# Side-chain swaps in a minibinder against Paenibacillus thioredoxin

The starting design was a 74-residue minibinder that laid two helices against a largely helical face of thioredoxin from Paenibacillus.

Target sequence: MKELAELTEKELLGRLAEPGNREAVLFFTPLCGTCKVAERMLQVVEASGKAIPLHKLNINYARELRQRWQIASVPCLVVVEAGEVQAREYAMHGVDFLFDLLKEA

Starting binder: PPKRYSRDDLRALARAFYRIVAEVERENGSFSEEEAGQFPEITESLLRIAMEVFDLSREEGRREFLRMMRELAQ

A model of the two together, with the target as the first chain:
Amino acid sequence: MKELAELTEKELLGRLAEPGNREAVLFFTPLCGTCKVAERMLQVVEASGKAIPLHKLNINYARELRQRWQIASVPCLVVVEAGEVQAREYAMHGVDFLFDLLKEA
Amino acid sequence: PPKRYSRDDLRALARAFYRIVAEVERENGSFSEEEAGQFPEITESLLRIAMEVFDLSREEGRREFLRMMRELAQ
């Protein structure tokens, strides 16, 4: 099972310019242990086949979105729909919480 | 109130978890120390879902969850 698909900031900005579907992005840094824990839980949620699209983005290369979305720390899971932030979660809790947040309607 | 999870949701998550554990062990031999500490946490999350899905006590939910896991392992 591979890691969550990683986007560049430019790629995510491109996706936001075509708003519509609900999707989620995990902001992370490479040497962040709690980020790795968060990603593991999200991998389970993604592999269930029932979640909205999930990606990750290295916050060190996300200056515009870090400021726009007021990302205070990592890990941070952001849910966006129609170009608007619907949720910004720093406390991942567990797979049950994440699945409820991220499953498709 | 409507249940947040279906039986199909639980089965999908349990299958995903088992596949991830088995695949990582095959490819990497182990999780990192921090990731390894999350196995009980992920299992606990799945148990909570099972209790809600089957409307069972914790003890009954654990037994039903384990039954499902054995079926998935086959």

All structures and binding effects described here were predicted by computation, and none was measured.

On binder helix 1, L13, A16, F17 and I20 gathered around target V44, while D9 formed salt bridges with target K50 and K103. Helix 2 ran past target V37, R40, V95 and D96, and the binder's N-terminal loop covered target F99 and D100. Each mutant was compared with the reference, the best design up to that point.

## Y5W/V24L/E35S

Binder Y5, in the N-terminal loop, lay against target D96, F99 and D100 and hydrogen-bonded to the D96 backbone. V24 on helix 1 grazed target R40, with which E35 on helix 2 formed a salt bridge. Introduced together, the swaps left predicted affinity about the same and were not kept.

W5 still touched target D96 and F99, but L24 and S35 made no lasting contact. New contacts elsewhere, including binder E41 against target M41, may have offset the losses.

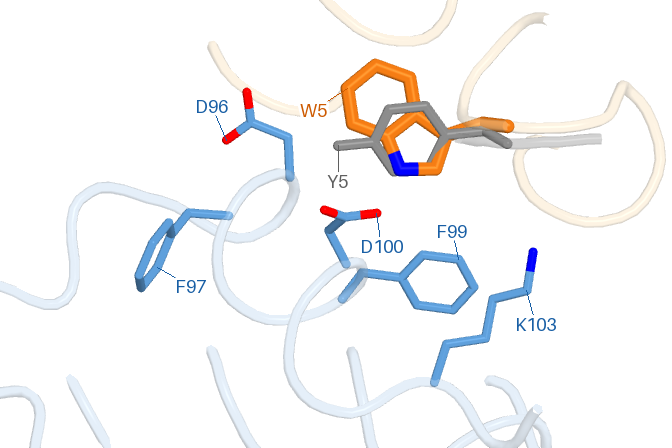
Y5W is shown near target D96, F99 and D100, with the old side chain gray, the new one orange and target residues blue. Here and below, any dashes link polar atoms that lie close in one sampled model; the discussion ignores those that don't recur across predictions.

## Y5F

This swap removed only the hydroxyl from the loop tyrosine beside target D96, F99 and D100. The short version for Y5F was better predicted binding, and it became the reference.

F5 lost the hydrogen bond but retained all three neighbors. Binder R4 gained a salt bridge with target D100, and binder Q38 a hydrogen bond to the target V37 backbone. The ring probably supplied the useful packing, without a hydroxyl that had to shed water.

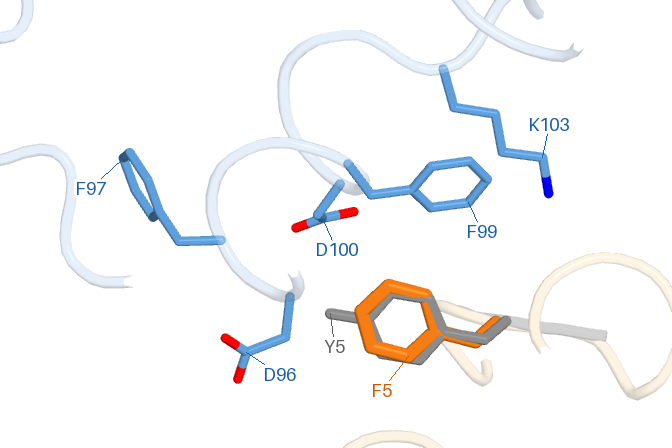
Y5F is shown among target D96, F97, F99, D100 and K103.

## R48H

R48 on binder helix 2 formed a salt bridge with target D96. With histidine there, modelled binding persisted essentially unchanged, and the reference stood.

H48 only brushed D96, suggesting that the bridge contributed little, as is common for ion pairs exposed to water.

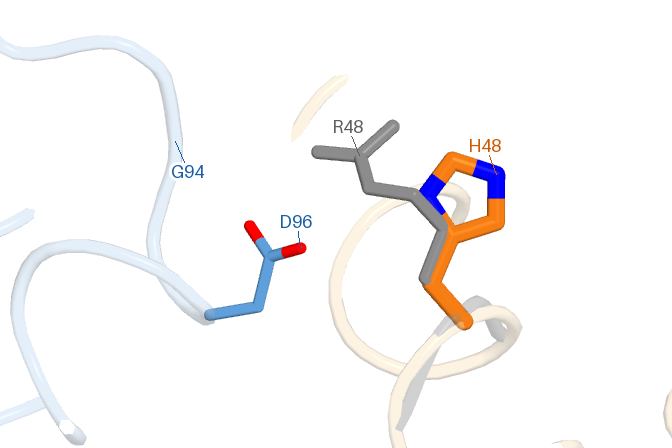
R48H is shown beside target G94 and D96.

## F39G

F39 on binder helix 2 made only glancing contact with target R40. Applied to the reference, F39G yielded a far looser predicted binder and was dropped.

G39 had no stable target contact, binder E23 lost target M1, and binder I42 lost target M41. The ring may have supported the binder's own structure, and flexible glycine may also have weakened the helix.

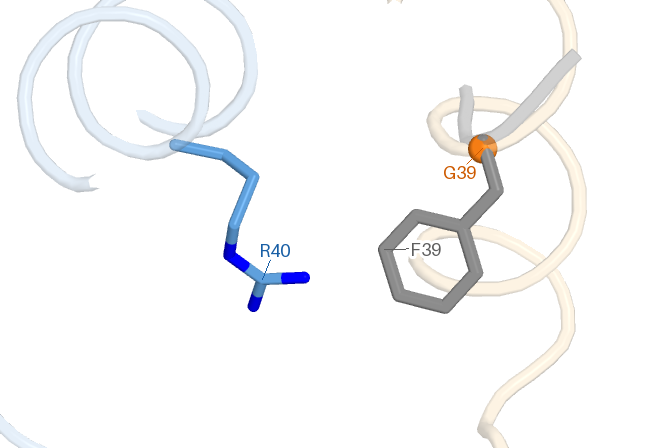
F39G is shown with target R40.

## D8E

In the reference, D8 on helix 1 scarcely reached target K50. Introducing glutamate conserved the predicted affinity, so D8 stayed.

The longer E8 lay against K50 and formed a salt bridge. The cost of restraining two flexible side chains may have cancelled the attraction.

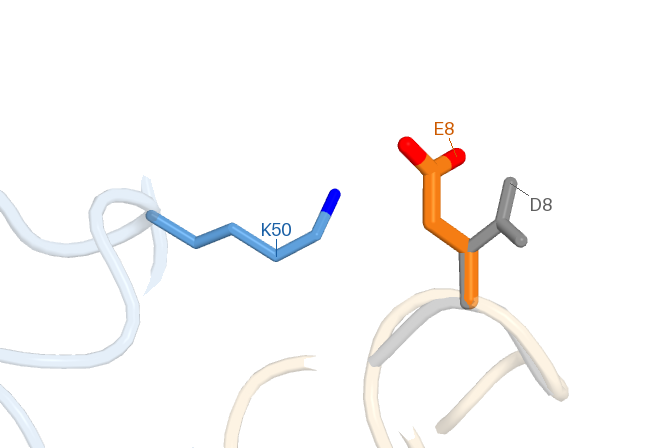
D8E is shown with target K50.

## D9Y

D9 on binder helix 1 paired with target K50 and K103 and touched target F99. In short, D9Y meant much worse predicted binding, and it was rejected.

Y9 touched all three and hydrogen-bonded to the F99 backbone, but both salt bridges vanished. Binder I20 also lost target Q43, and binder S45 lost target D96. A compact negative charge apparently suited the two lysines better than a bulky ring.

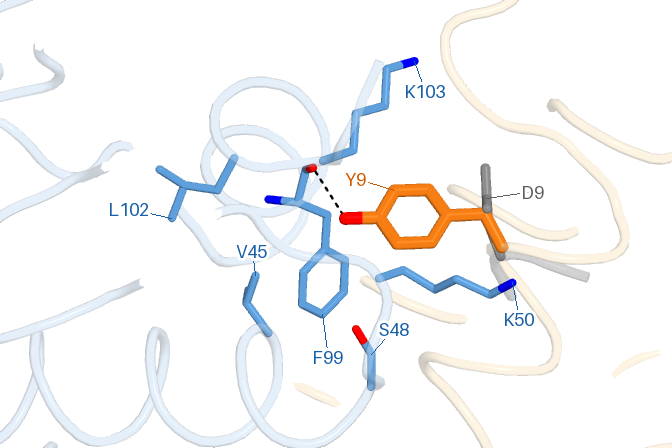
D9Y is shown among target residues including K50, F99 and K103.

## F5H/E23K/S45V

The binder's loop residue F5 rested on target D96, F99 and D100. E23 on helix 1 hydrogen-bonded to the target M1 backbone, and S45 on helix 2 to target D96 and the V95 backbone. Relative to the reference, computed binding deteriorated sharply, and the mutant was discarded.

No reliable binding arrangement emerged. Valine could not supply serine's side-chain hydrogen bonds and lysine reversed a charge, but no single swap could be blamed.

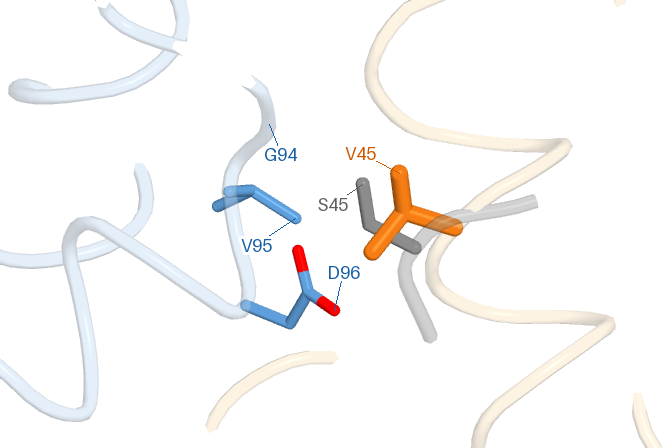
S45V is shown with target G94, V95 and D96.

## Q38E

Q38 on binder helix 2 touched target V37 and R40 and hydrogen-bonded to the V37 backbone. Q38E yielded a binder predicted to be equivalent to the reference, which was retained.

E38 kept both neighbors and exchanged the hydrogen bond for a salt bridge with R40, apparently an even trade.

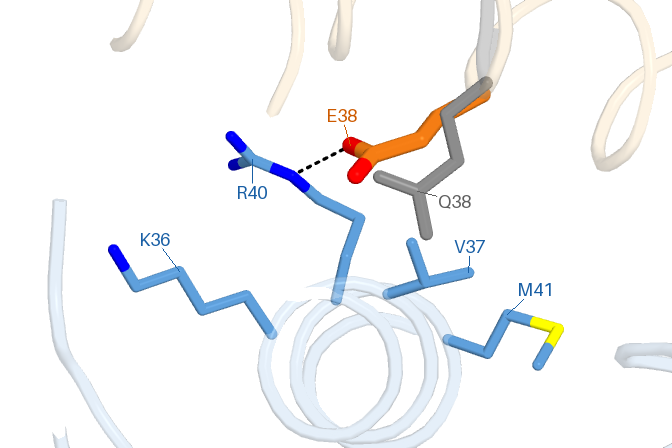
Q38E is shown among target K36, V37, R40 and M41.

## F5T/F17Y/E27R

Binder F5 covered target D96, F99 and D100. On helix 1, F17 touched target V44 and E27 hydrogen-bonded to the target M1 backbone. Introduced together, these swaps severely compromised predicted affinity and were abandoned.

The mutant could not be placed on the target with confidence. The missing loop ring, a hydroxyl near nonpolar V44 and the reversed charge were all possible causes.

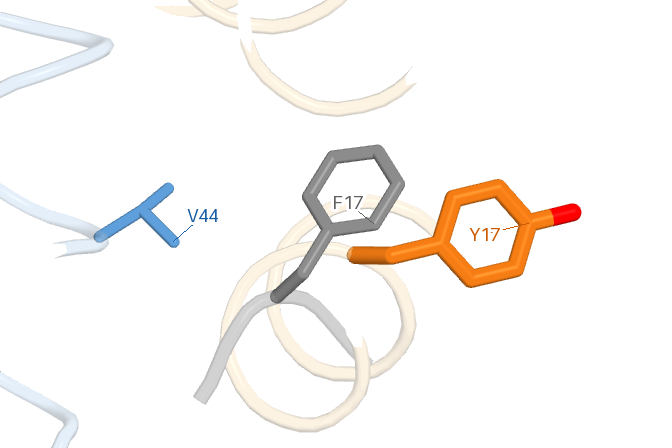
F17Y is shown with target V44, with the mutant overlaid on the earlier design's pose.

## E23F

E23 on binder helix 1 lay against target M1 and hydrogen-bonded to its backbone. The verdict on E23F was worse predicted binding, so glutamate stayed.

F23 still touched M1 but without the hydrogen bond. Contacts shifted elsewhere too: binder R4 lost target D100, although helix 2 gained some packing. The target's N-terminus seemed to prefer a polar partner.

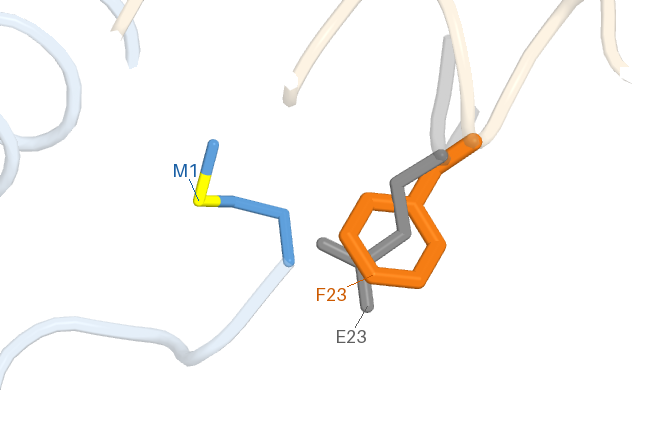
E23F is shown with target M1.

## R4E/E27S/F39Y

Binder loop residue R4 paired with target D100, binder E27 bonded to the target M1 backbone, and binder F39 skimmed target R40. Against the reference, modelled binding deteriorated greatly, and none of the swaps was kept.

The predicted complex was too uncertain to read contacts from. Repulsion between E4 and target D100 was plausible, but could not be separated from the other changes.

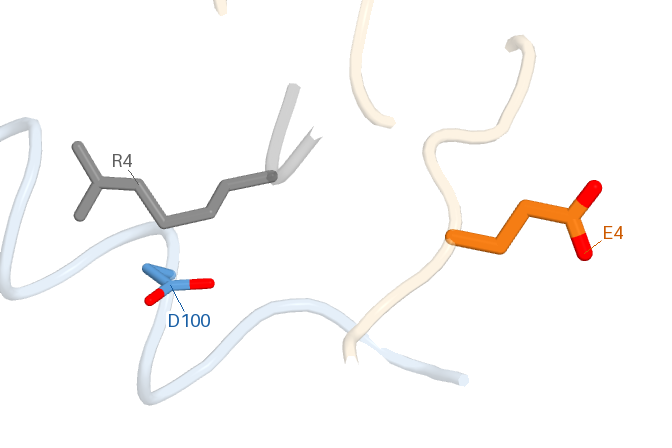
R4E is shown with target D100, with the mutant overlaid on the earlier design's pose.

## S57D

S57 sat in a binder loop with no persistent target contact. Applied to the reference, S57D yielded a tighter predicted binder and was carried forward alongside Y5F.

D57 did not engage the target either, so the contacts did not explain the gain.

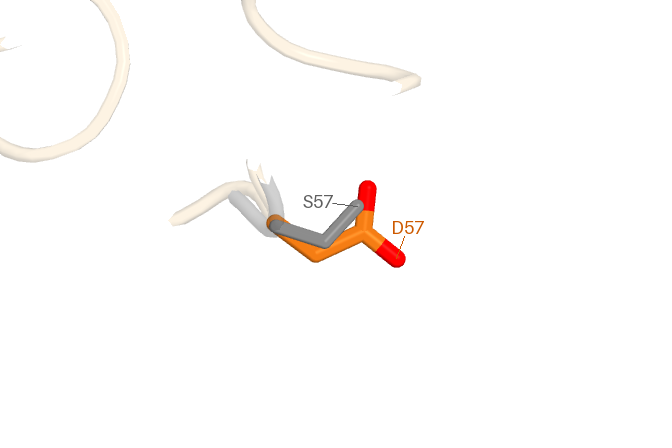
S57D is shown with no target residue close enough to draw.

## S30G/E41L/L47I

Binder S30 lay in a loop, and E41 and L47 on helix 2, none in regular contact with the target. Introduced together, the swaps improved predicted affinity, and this mutant became the reference.

The new residues also stayed clear of the target. However, binder L13 and I42 gained contact with target V44, and binder Q38 moved its hydrogen bond from the target V37 backbone to R40. The helices may have seated better, though no individual swap could be credited.

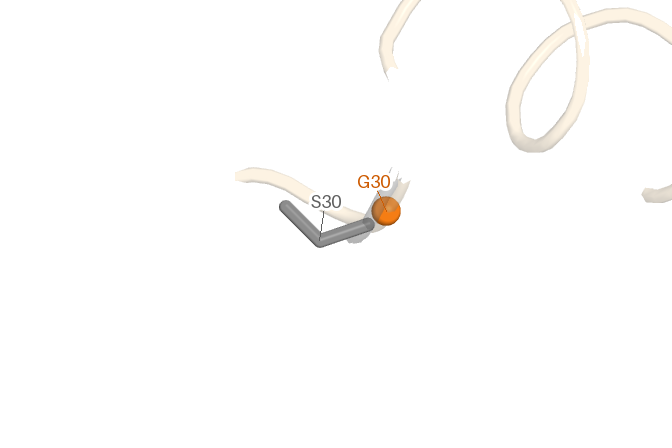
S30G is shown with no target residue within drawing range.

## F5Y/A16M/R48Y

Binder F5 lay on target D96, F99 and D100, A16 on helix 1 fitted against target V44 and A47, and R48 on helix 2 paired with target D96. In brief, predicted binding was far worse, and the reference held.

Y5 touched only F99, M16 kept alanine's neighbors, and Y48 met D96 without a salt bridge. Despite some new packing elsewhere, binder A12 lost target S48 and K50, and binder D9 lost its bridge to target K103. Methionine's bulk may have displaced helix 1, but it was not tested alone.

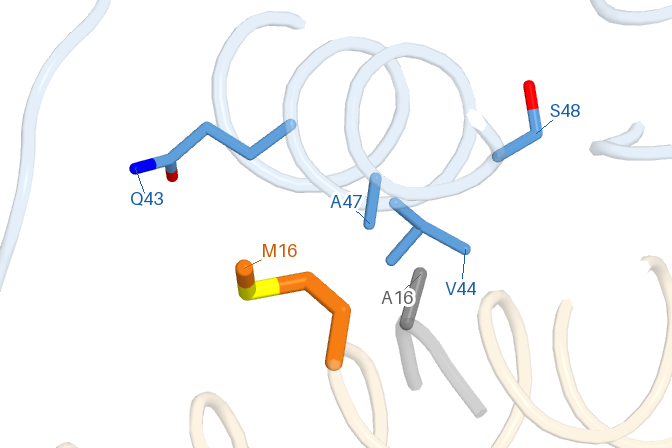
A16M is shown among target Q43, V44, A47 and S48.

## A36E

A36 on binder helix 2 had no regular target partner. With glutamate there, computed binding remained about level with the reference, and alanine stayed.

E36 found no partner either, and probably faced solvent.

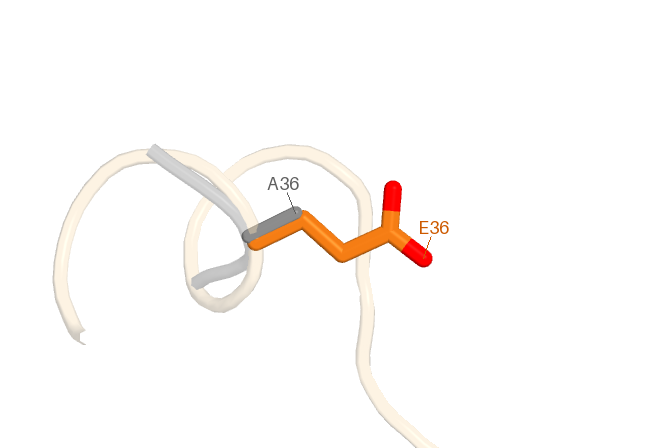
A36E is shown with no target residue near enough to draw.

## N28R

N28 on binder helix 1 made no sustained target contact. N28R yielded a binder predicted to match the reference and was not adopted.

R28 came near the similarly charged target R40, but any repulsion was apparently too small to matter.

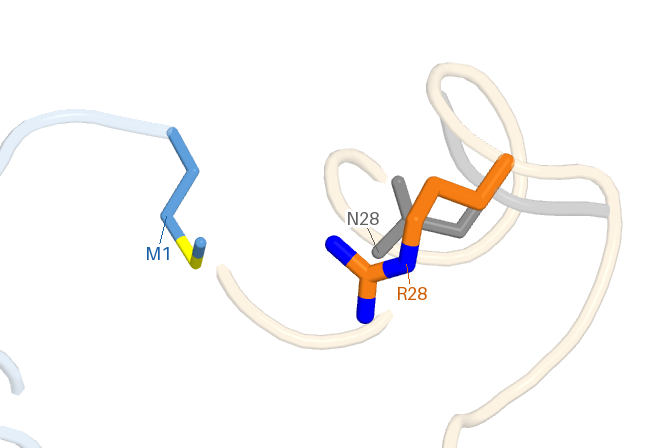
N28R is shown with target M1.

## The final design and what this target wanted

The best design carried Y5F/S30G/E41L/L47I/S57D. It was predicted to bind far better than the start, with a confidently modelled interface.

Final binder: PPKRFSRDDLRALARAFYRIVAEVERENGGFSEEEAGQFPLITESLIRIAMEVFDLDREEGRREFLRMMRELAQ

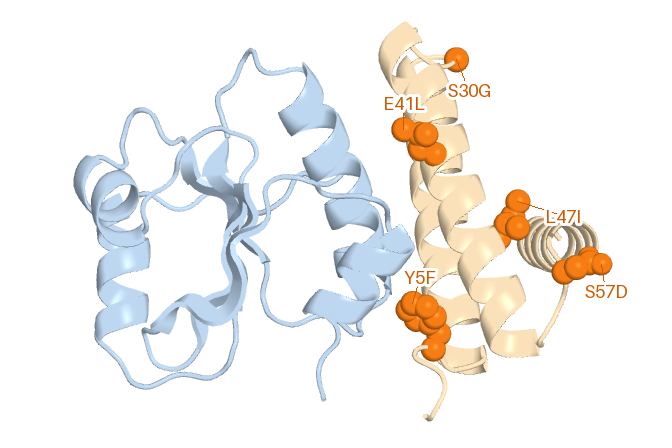
The whole final complex is shown with the target pale blue, the binder pale orange and side chains that differ from the start as orange spheres.

The predictions favored a nonpolar center, with binder L13, A16, F17, I20 and I42 around target V44, and phenylalanine at binder position 5 against target F99. At the edges, they favored acidic binder residues: D9 between target K50 and K103, and E23 at target M1. Binder R4 and S45 kept polar links to target D100 and D96, respectively, although neither was tested alone. Swaps outside the contact surface also helped, whereas new salt bridges from binder positions 8 and 38 brought no clear gain.

The clearest things to avoid were the aromatic replacements at binder positions 9 and 23, and glycine at 39. Combined swaps gave less certain warnings against extra bulk at 16, losing the phenyl ring at 5, and reversing the charges at 4, 23 or 27.